Our target is a bacterial thiamine pyrophosphate enzyme N-terminal TPP-binding domain-containing protein, and our binder is a 74-residue minibinder. Every structure and outcome you will meet here is a model's prediction, not a measurement.

The target sequence: MKMTTEEAFVKVLQMHGIEHAFGIIGSAMMPVSDLFPAAGIKFWDCAHECNAGMSADGYTRATGKMCMAIAQNGPGITNFVTPIATAYWNHSPLLLVTPQAANKTIEQGGFQEVKQMAAFENMVCYQEEVRDPTRITEVLNRVIEKARRESAPAQINVPRDYWTR

The starting design: SDDEKELLKKFLEFLKKNLEEINKFSDSIAKAFIEFEKGPGEPDEKEYQEAMELLDKKSEEFQKNLFRKFLKSR

Co-folded model of the target and the binder:
């Protein structure tokens, strides 16, 4: 049987030794996060993005283990700005996963309408959107390697309709 | 937009200037997760959920206060 997109994504995480994820559970990433227990990835389910991101950076600085931060698209994504910028200034490798979904009700103006890639472009060493679901492992591998090599956060943006393919 | 990008750059520099305070906070919450991972047993689900809710509230308050400082510094 062919591996699903989410199974392949998790396999790459395992191959890179990423064993901790901090984030917000949501429908856009649930196919992937449902696989974390069996894959040996501890998922710390937070209700606020600042908790998730600050914890991920602090965990890496205390333990040396690279973590993953899982965001949701929507008005709360700007709550990751502080923690991702913190990881950037701390030189912490951190995998930021932002699912791409249709914009929900986002108020006009300010941070709430900032595109997911543009919001983080000055605080990550690398960012890439997956444009072809068959390339997800290649892109994820590249993003993780960049984060480790540059000792900085790096972002992968994944359209949610690529899961269960 | 160019205005949103400029605001983010200013905020990024503000965070750099305040990194020591931010790191003290992030160290304190990361220790909680390390203790949950290394504890002598697993806490029951209710205790875990209550601890997580507290950390979420502390983190939200910390970020709000930090942002208020940023607005005053403009």
């Amino acid at each position: 049987m062919k591996m699903t997109t989410e199974e392949a994504f998790v396999k790459v995480l395992q191959m890179h030794g990423i064993e901790h994820a901090f984030g917000i559970i949501g429908s856009a990433m649930m196919p992937v996060s449902d696989l974390f227990p069996a894959a040996g990835i501890k998922f710390w389910d937070c209700a606020h993005e600042c908790n998730a991101g600050m914890s991920a950076d602090g965990y890496t600085r205390a333990t040396g283990k690279m973590c993953m931060a899982i965001a949701q698209n929507g008005p709360g994504i700007t709550n990751f700005v502080t923690p991702i910028a913190t990881a950037y200034w701390n030189h912490s490798p951190l995998l930021l996963v932002t699912p791409q979904a249709a914009n929900k009700t986002i108020e006009q103006g300010g941070f709430q309408e900032v595109k997911q890639m543009a919001a983080f472009e000055n605080m990550v060493c690398y960012q890439e959107e997956v444009r072809d679901p068959t390339r997800i492992t290649e892109v994820l591998n590249r993003v993780i390697e960049k984060a480790r090599r540059e000792s900085a956060p790096a972002q992968i943006n994944v359209p949610r309709d690529y899961w269960t393919r | 937009s160019d205005d949103e990008k400029e605001l983010l750059k200013k905020f990024l520099e503000f965070l750099k200037k305040n990194l020591e305070e931010i790191n003290k906070f992030s160290d304190s919450i990361a220790k909680a997760f390390i203790e949950f991972e290394k504890g002598p047993g697993e806490p029951d689900e209710k205790e875990y959920q209550e601890a997580m809710e507290l950390l979420d509230k502390k983190s939200e308050e910390f970020q709000k206060n930090l942002f208020r400082k940023f607005l005053k510094s403009r």

The binder lays two helices against a largely helical surface. Along the first, its L8, F11, L12, L15 and L19 cover the target's V81, T82, A85, T86 and W89. Midway, its D27 forms a salt bridge with the target's R61, and farther on its F33 and F36 meet the target's W44. On the second helix, the binder's D56 hydrogen-bonds to the target's N51 and the backbone of A47 and H48.

Each round mutates the best design so far, which we call the incumbent.

## Round 1

We begin with A30→G, E45→K and E60→K, and the variant is predicted to perform worse than the incumbent. The binder's A30 rests on the target's G58, and without the methyl group that contact fades. K60 meets the target's H48 as the glutamate did, while position 45 stays off the interface. Glycine may cost helix stability, but we cannot separate that from the charge reversals.

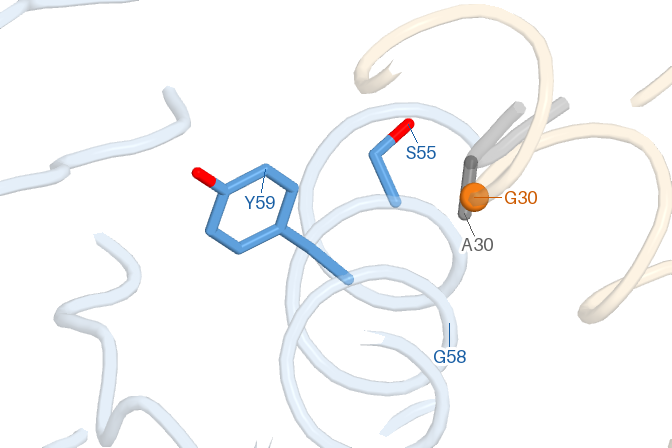
A30→G beside the target's S55, G58 and Y59, with the old side chain gray, the new one orange and target residues blue. In every panel, a dashed line is a polar contact in that particular model; the text counts only contacts that most of the models share.

## Round 2

With K5→E, L12→I, A30→G and G39→N, predicted binding appears diminished. Reversing the charge at binder position 5 removes a salt bridge to the target's E121. Isoleucine at 12 keeps the target's W89 and reaches M123, but loses A85, N122 and a backbone hydrogen bond to W89. Either change could contribute. G30 again makes only faint contact, and N39 sits in a loop, off the interface.

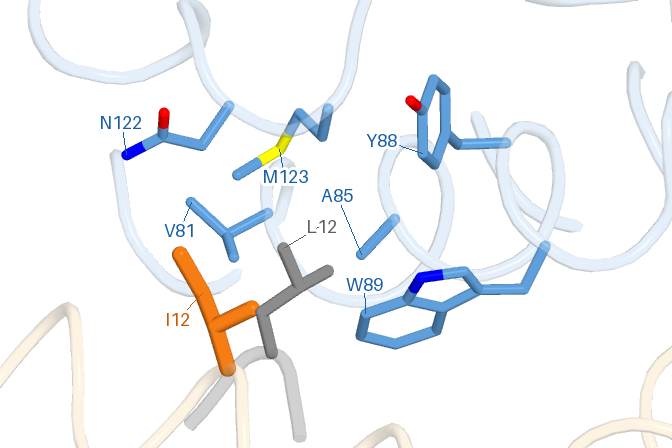
L12→I among the target's V81, A85, W89, N122 and M123.

## Round 3

Now we compare F11→Y, K16→R and N23→T with the incumbent, and the computed outcome is positive for binding. Tyrosine keeps phenylalanine's contact with the target's V81 and adds packing and a hydrogen bond at T82, a natural fit where a greasy residue adjoins a hydroxyl. R16 still lies against the target's W89, and T23 keeps the hydrogen bond to N90 while leaving R61. Nearby, the binder's S26 gains hydrogen bonds to the target's D57 and M54 backbone. The credit is shared, and all three mutations carry forward.

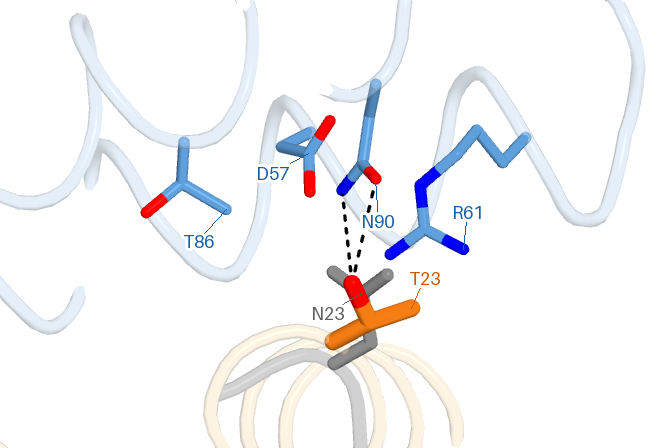
N23→T with the target's D57, R61, T86 and N90.

## Round 4

Together, E4→D, D27→S and A32→G are a predicted loss for binding. Serine at 27 reduces the salt bridge with the target's R61 to a hydrogen bond. Binder positions 4 and 32 make no lasting contact before or after, though aspartate and glycine both suit a helix less well than the residues they replace. The cost may lie partly in the binder's own fold.

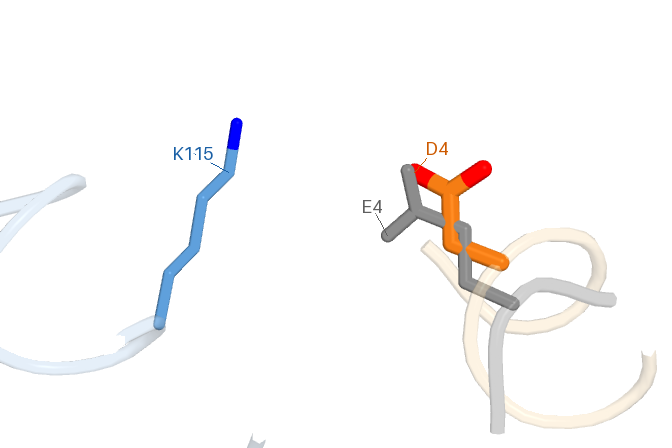
E4→D and the target's K115.

## Round 5

The variant carrying L8→F, D27→H and Y48→S is predicted to perform on par with the incumbent. F8 keeps the target's V81 and A119 and extends to F111, so there seems to be room for a ring. H27 gives up the salt bridge and only grazes R61, while S48 stays against the target's W44 and hydrogen-bonds to K42. Gains and losses may cancel, and the incumbent stays.

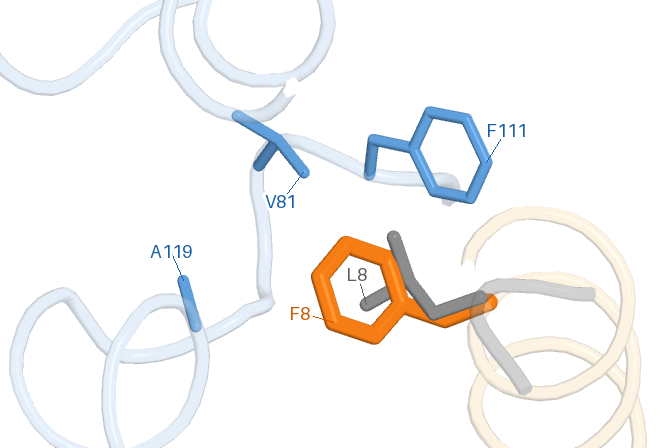
L8→F with the target's V81, F111 and A119, the old binder laid onto the new pose.

## Round 6

In the presence of L12→Q, L19→Y, L55→I and E60→S, modelled binding appears greatly diminished. Glutamine at 12 hydrogen-bonds to the target's N122 and A119 backbone, but abandons A85 and W89. The binder's R16 loses W89 too, although Y19 still touches it. Positions 55 and 60 change little in their contacts. New hydrogen bonds may be poor payment for disturbed hydrophobic packing.

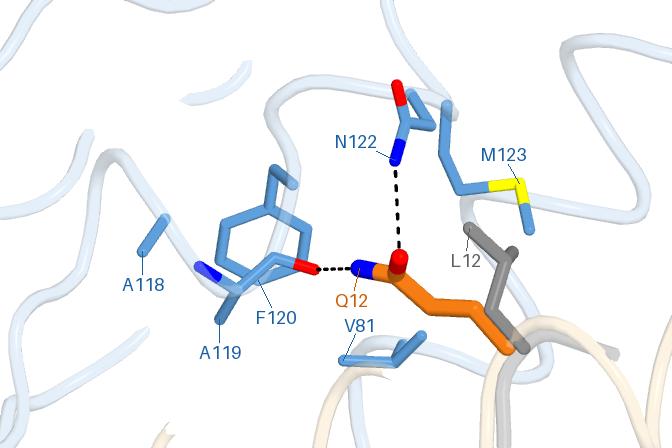
L12→Q near the target's A119, N122 and M123, the old binder laid onto the new pose.

## Round 7

For L8→I, L19→E and E37→T, the computed outcome is negative for binding. Isoleucine at 8 keeps the target's A119 but loses V81. Glutamate at 19 sets a charge against the target's W89, where leucine offered a nonpolar surface. Threonine at 37 touches W44 but lacks glutamate's hydrogen bonds to the target's H20 and Y59, probably for want of reach. Each is a plausible cost.

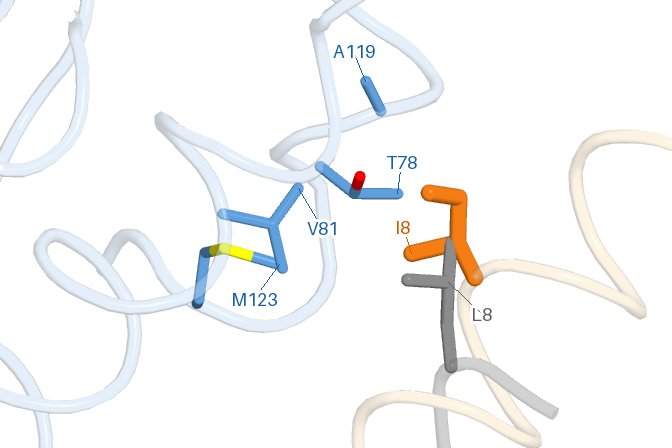
L8→I with the target's T78, V81, A119 and M123.

## Round 8

T23→Y, M52→R and D56→F amount to a large predicted loss. The model cannot place this binder reliably, so we have only the old contacts to reason from. T23 bonded to the target's N90, M52 lay against C46, and D56 bonded to N51 and the backbone of A47 and H48. A phenyl ring cannot make those bonds, which makes D56→F one likely culprit.

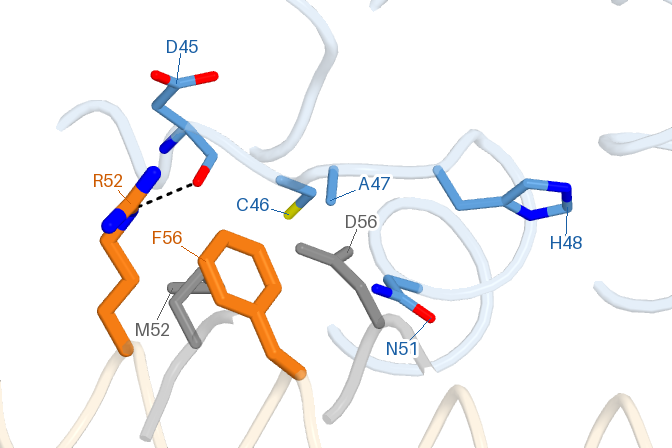
D56→F and M52→R with the target's D45, C46, A47, H48 and N51.

## Round 9

With L12→E, R16→Q, I29→V and D56→N, the variant is predicted to perform far worse than the incumbent. Glutamate at 12 loses the target's A85, W89 and N122 and touches only M123. Q16 and V29 keep their partners, W89 and S55. Notice that N56 preserves aspartate's hydrogen bonds. The missing charge might still matter, but the clearest change is at 12, where a charged residue now faces a largely nonpolar patch.

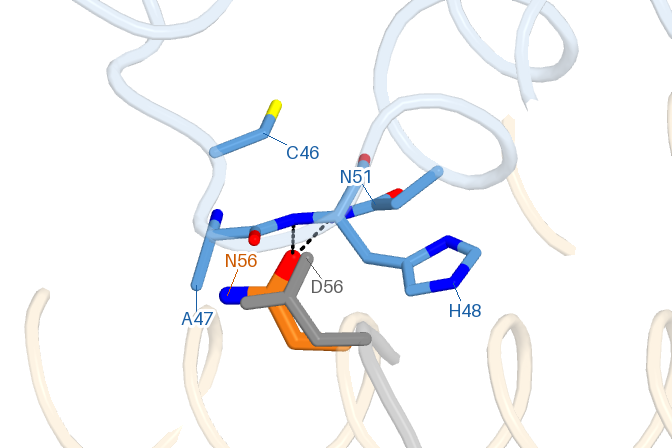
D56→N with the target's C46, A47, H48 and N51.

## Round 10

Given L15→D, A30→I and Y48→W, predicted binding appears sharply reduced, and no trustworthy placement emerges. The binder's L15 covered the target's T82, so aspartate would probably bury a charge. A30 sat directly against the target's G58, where a branched side chain may not fit. Tryptophan also adds bulk where Y48 met the target's W44. These remain inferences.

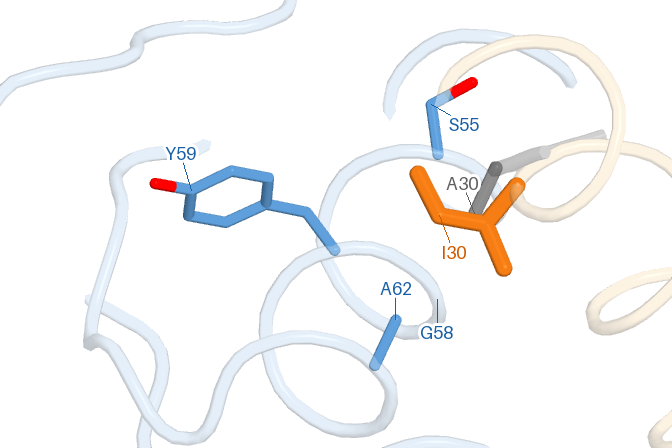
A30→I beside the target's S55, G58, Y59 and A62.

## Round 11

Setting L8→R, L19→F and E37→Q against the incumbent gives a strongly negative computed outcome. Arginine at 8 leaves the target's V81 and lies over A118 and A119, a charge among nonpolar residues. F19 keeps W89 and adds N90. Glutamine at 37 is as long as glutamate, yet it too loses the bonds to the target's H20 and Y59, suggesting that the carboxylate matters as well as reach.

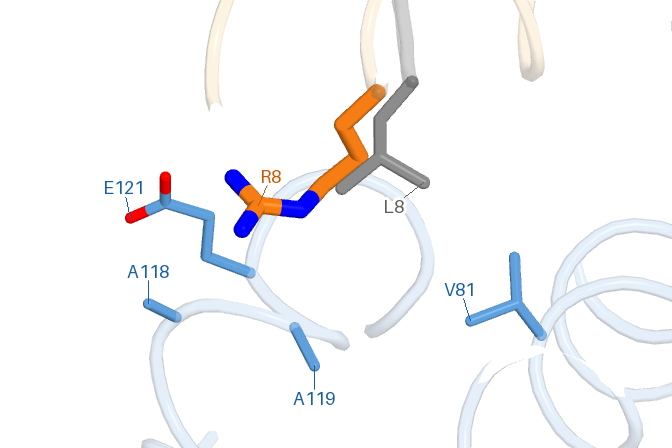
L8→R with the target's V81, A118, A119 and E121.

## Round 12

I22→L, A30→G and F36→L are a predicted gain for binding. L22 keeps the target's M54 and T86, L36 keeps W44, and G30 skims S55, G58 and Y59. Elsewhere, the binder's L15 picks up W89, while L12 gains M123 and loses A85. The contacts do not clearly explain the gain, though leucine favors a helix more than isoleucine does. A30→G also appeared in two losing variants, so its own effect is unsettled. All three carry forward.

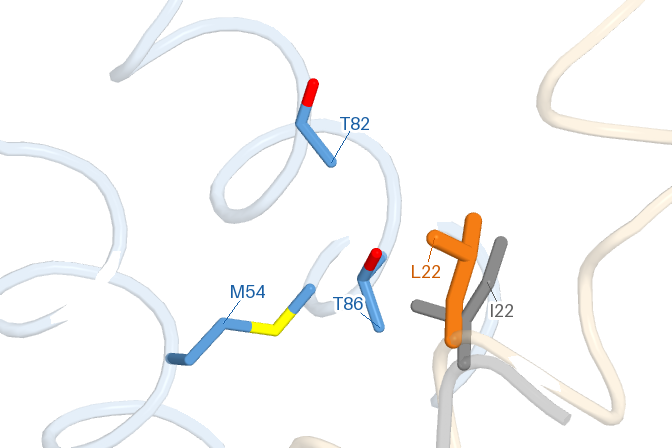
I22→L with the target's M54, T82 and T86.

## Round 13

The L19→Y, L22→F and L55→M variant is predicted to do far worse than the incumbent, and its position on the target is uncertain. The leucines at 19 and 22, a helical turn apart, both touched the target's T86, with W89 and M54 on either side. Two rings may overcrowd that space. The binder's L55 had only brushed the target's N51.

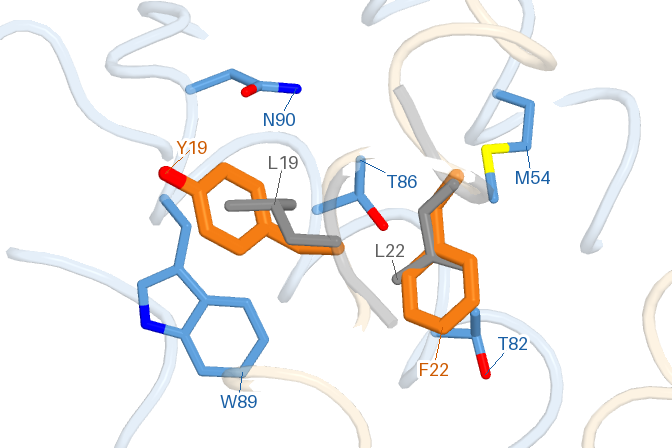
L22→F and L19→Y with the target's M54, T82, T86, W89 and N90.

## Round 14

With L12→M, D56→G and Q63→R, modelled binding appears much weaker. Methionine at 12 actually regains the target's A85 and W89. But glycine at 56 gives up the hydrogen bonds to A47, H48 and N51, and arginine at 63 loses both N79 and the hydrogen bond to T82. The second helix's lost polar anchors are the likelier cause.

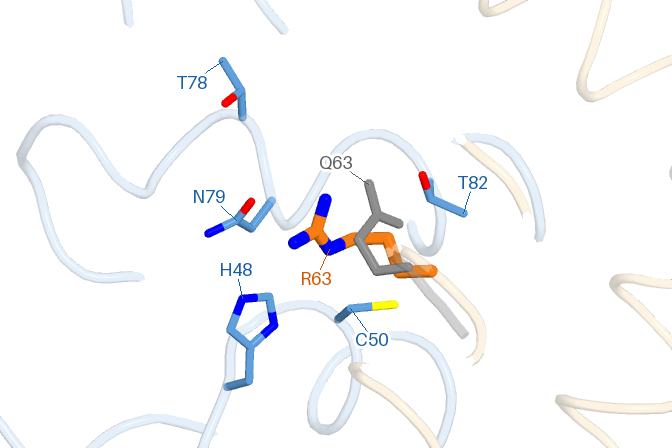
Q63→R with the target's H48, C50, N79 and T82.

## Round 15

For Y11→L, D27→H and F62→L, the computed outcome is strongly negative. Leucine at 11 cannot hydrogen-bond to the target's T82 and scarcely reaches V81. H27 loses R61, and position 62 remains marginal beside C50 and M54. Since D27→H was part of an even result in round 5, suspicion falls on the lost tyrosine, though F62 may also support the binder's own core.

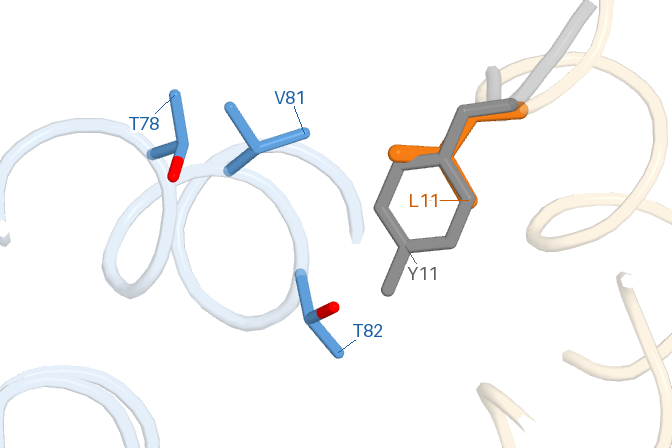
Y11→L with the target's T78, V81 and T82.

## Round 16

R16→K, D27→G and I29→M are predicted to be roughly binding-neutral. Lysine meets the target's W89 as arginine did. Glycine forfeits the R61 salt bridge, and the neighboring binder residue S26 loses its bonds to the target's backbone. Meanwhile the longer, flexible methionine extends from the target's S55 to N51 and M54, perhaps compensating. We keep the incumbent.

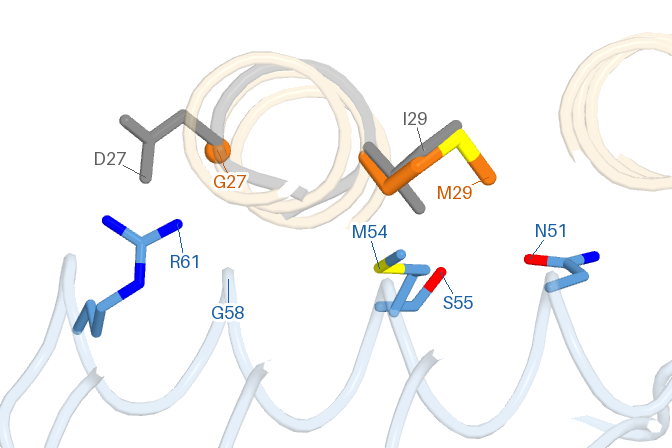
I29→M and D27→G with the target's N51, M54, S55, G58 and R61.

## Round 17

The variant with E4→D, I29→M, G39→N and S59→A is predicted to perform better than the incumbent. M29 again spans the target's N51, M54 and S55, this time with the R61 salt bridge intact. A59 keeps serine's contacts with C50 and N51, using a less polar side chain that favors a helix. D4 and N39 make no lasting contact and both appeared in losing variants, so positions 29 and 59 are the likelier contributors. All four are kept.

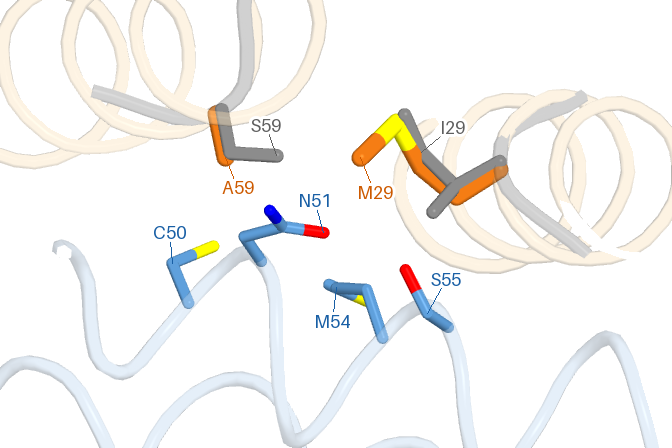
I29→M and S59→A with the target's C50, N51, M54 and S55.

## What the target wants

That design is our overall best, with a confidently modelled interface and predicted binding far better than at the start.

Its sequence: SDDDKELLKKYLEFLRKNLEELTKFSDSMGKAFIELEKNPGEPDEKEYQEAMELLDKKAEEFQKNLFRKFLKSR

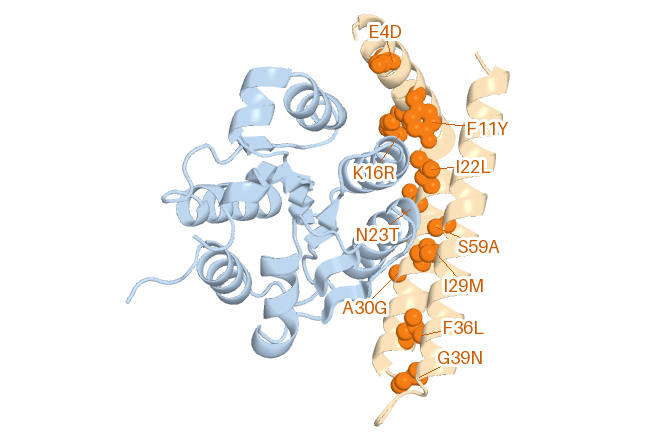
The final complex, with the target pale blue, the binder pale orange and side chains that differ from the start as orange spheres.

The predictions favor a hydrophobic stripe along the binder's first helix. That means leucines at 8, 12, 15, 19 and 22 over the target's A119, M123, V81, W89, T86 and M54, then methionine at 29, phenylalanine at 33 and leucine at 36 running toward W44. A ring seems tolerable at 8, while 30 and 59 stay small.

They also favor well-placed polar groups: the binder's Y11 and Q63 for the target's T82, T23 for N90, S26 for D57 and R61, E37 for H20 and Y59, and D56 for N51 and the backbone of A47 and H48. The D27 salt bridge to the target's R61 survives in every improvement, though two variants hold even without it.

They disfavor charges within the stripe, rings at 19 and 22, bulk at 30, and replacing the carboxylates at 37 and 56. Because mutations always came in groups, each preference is an inference, and whether any of these designs really binds remains unknown.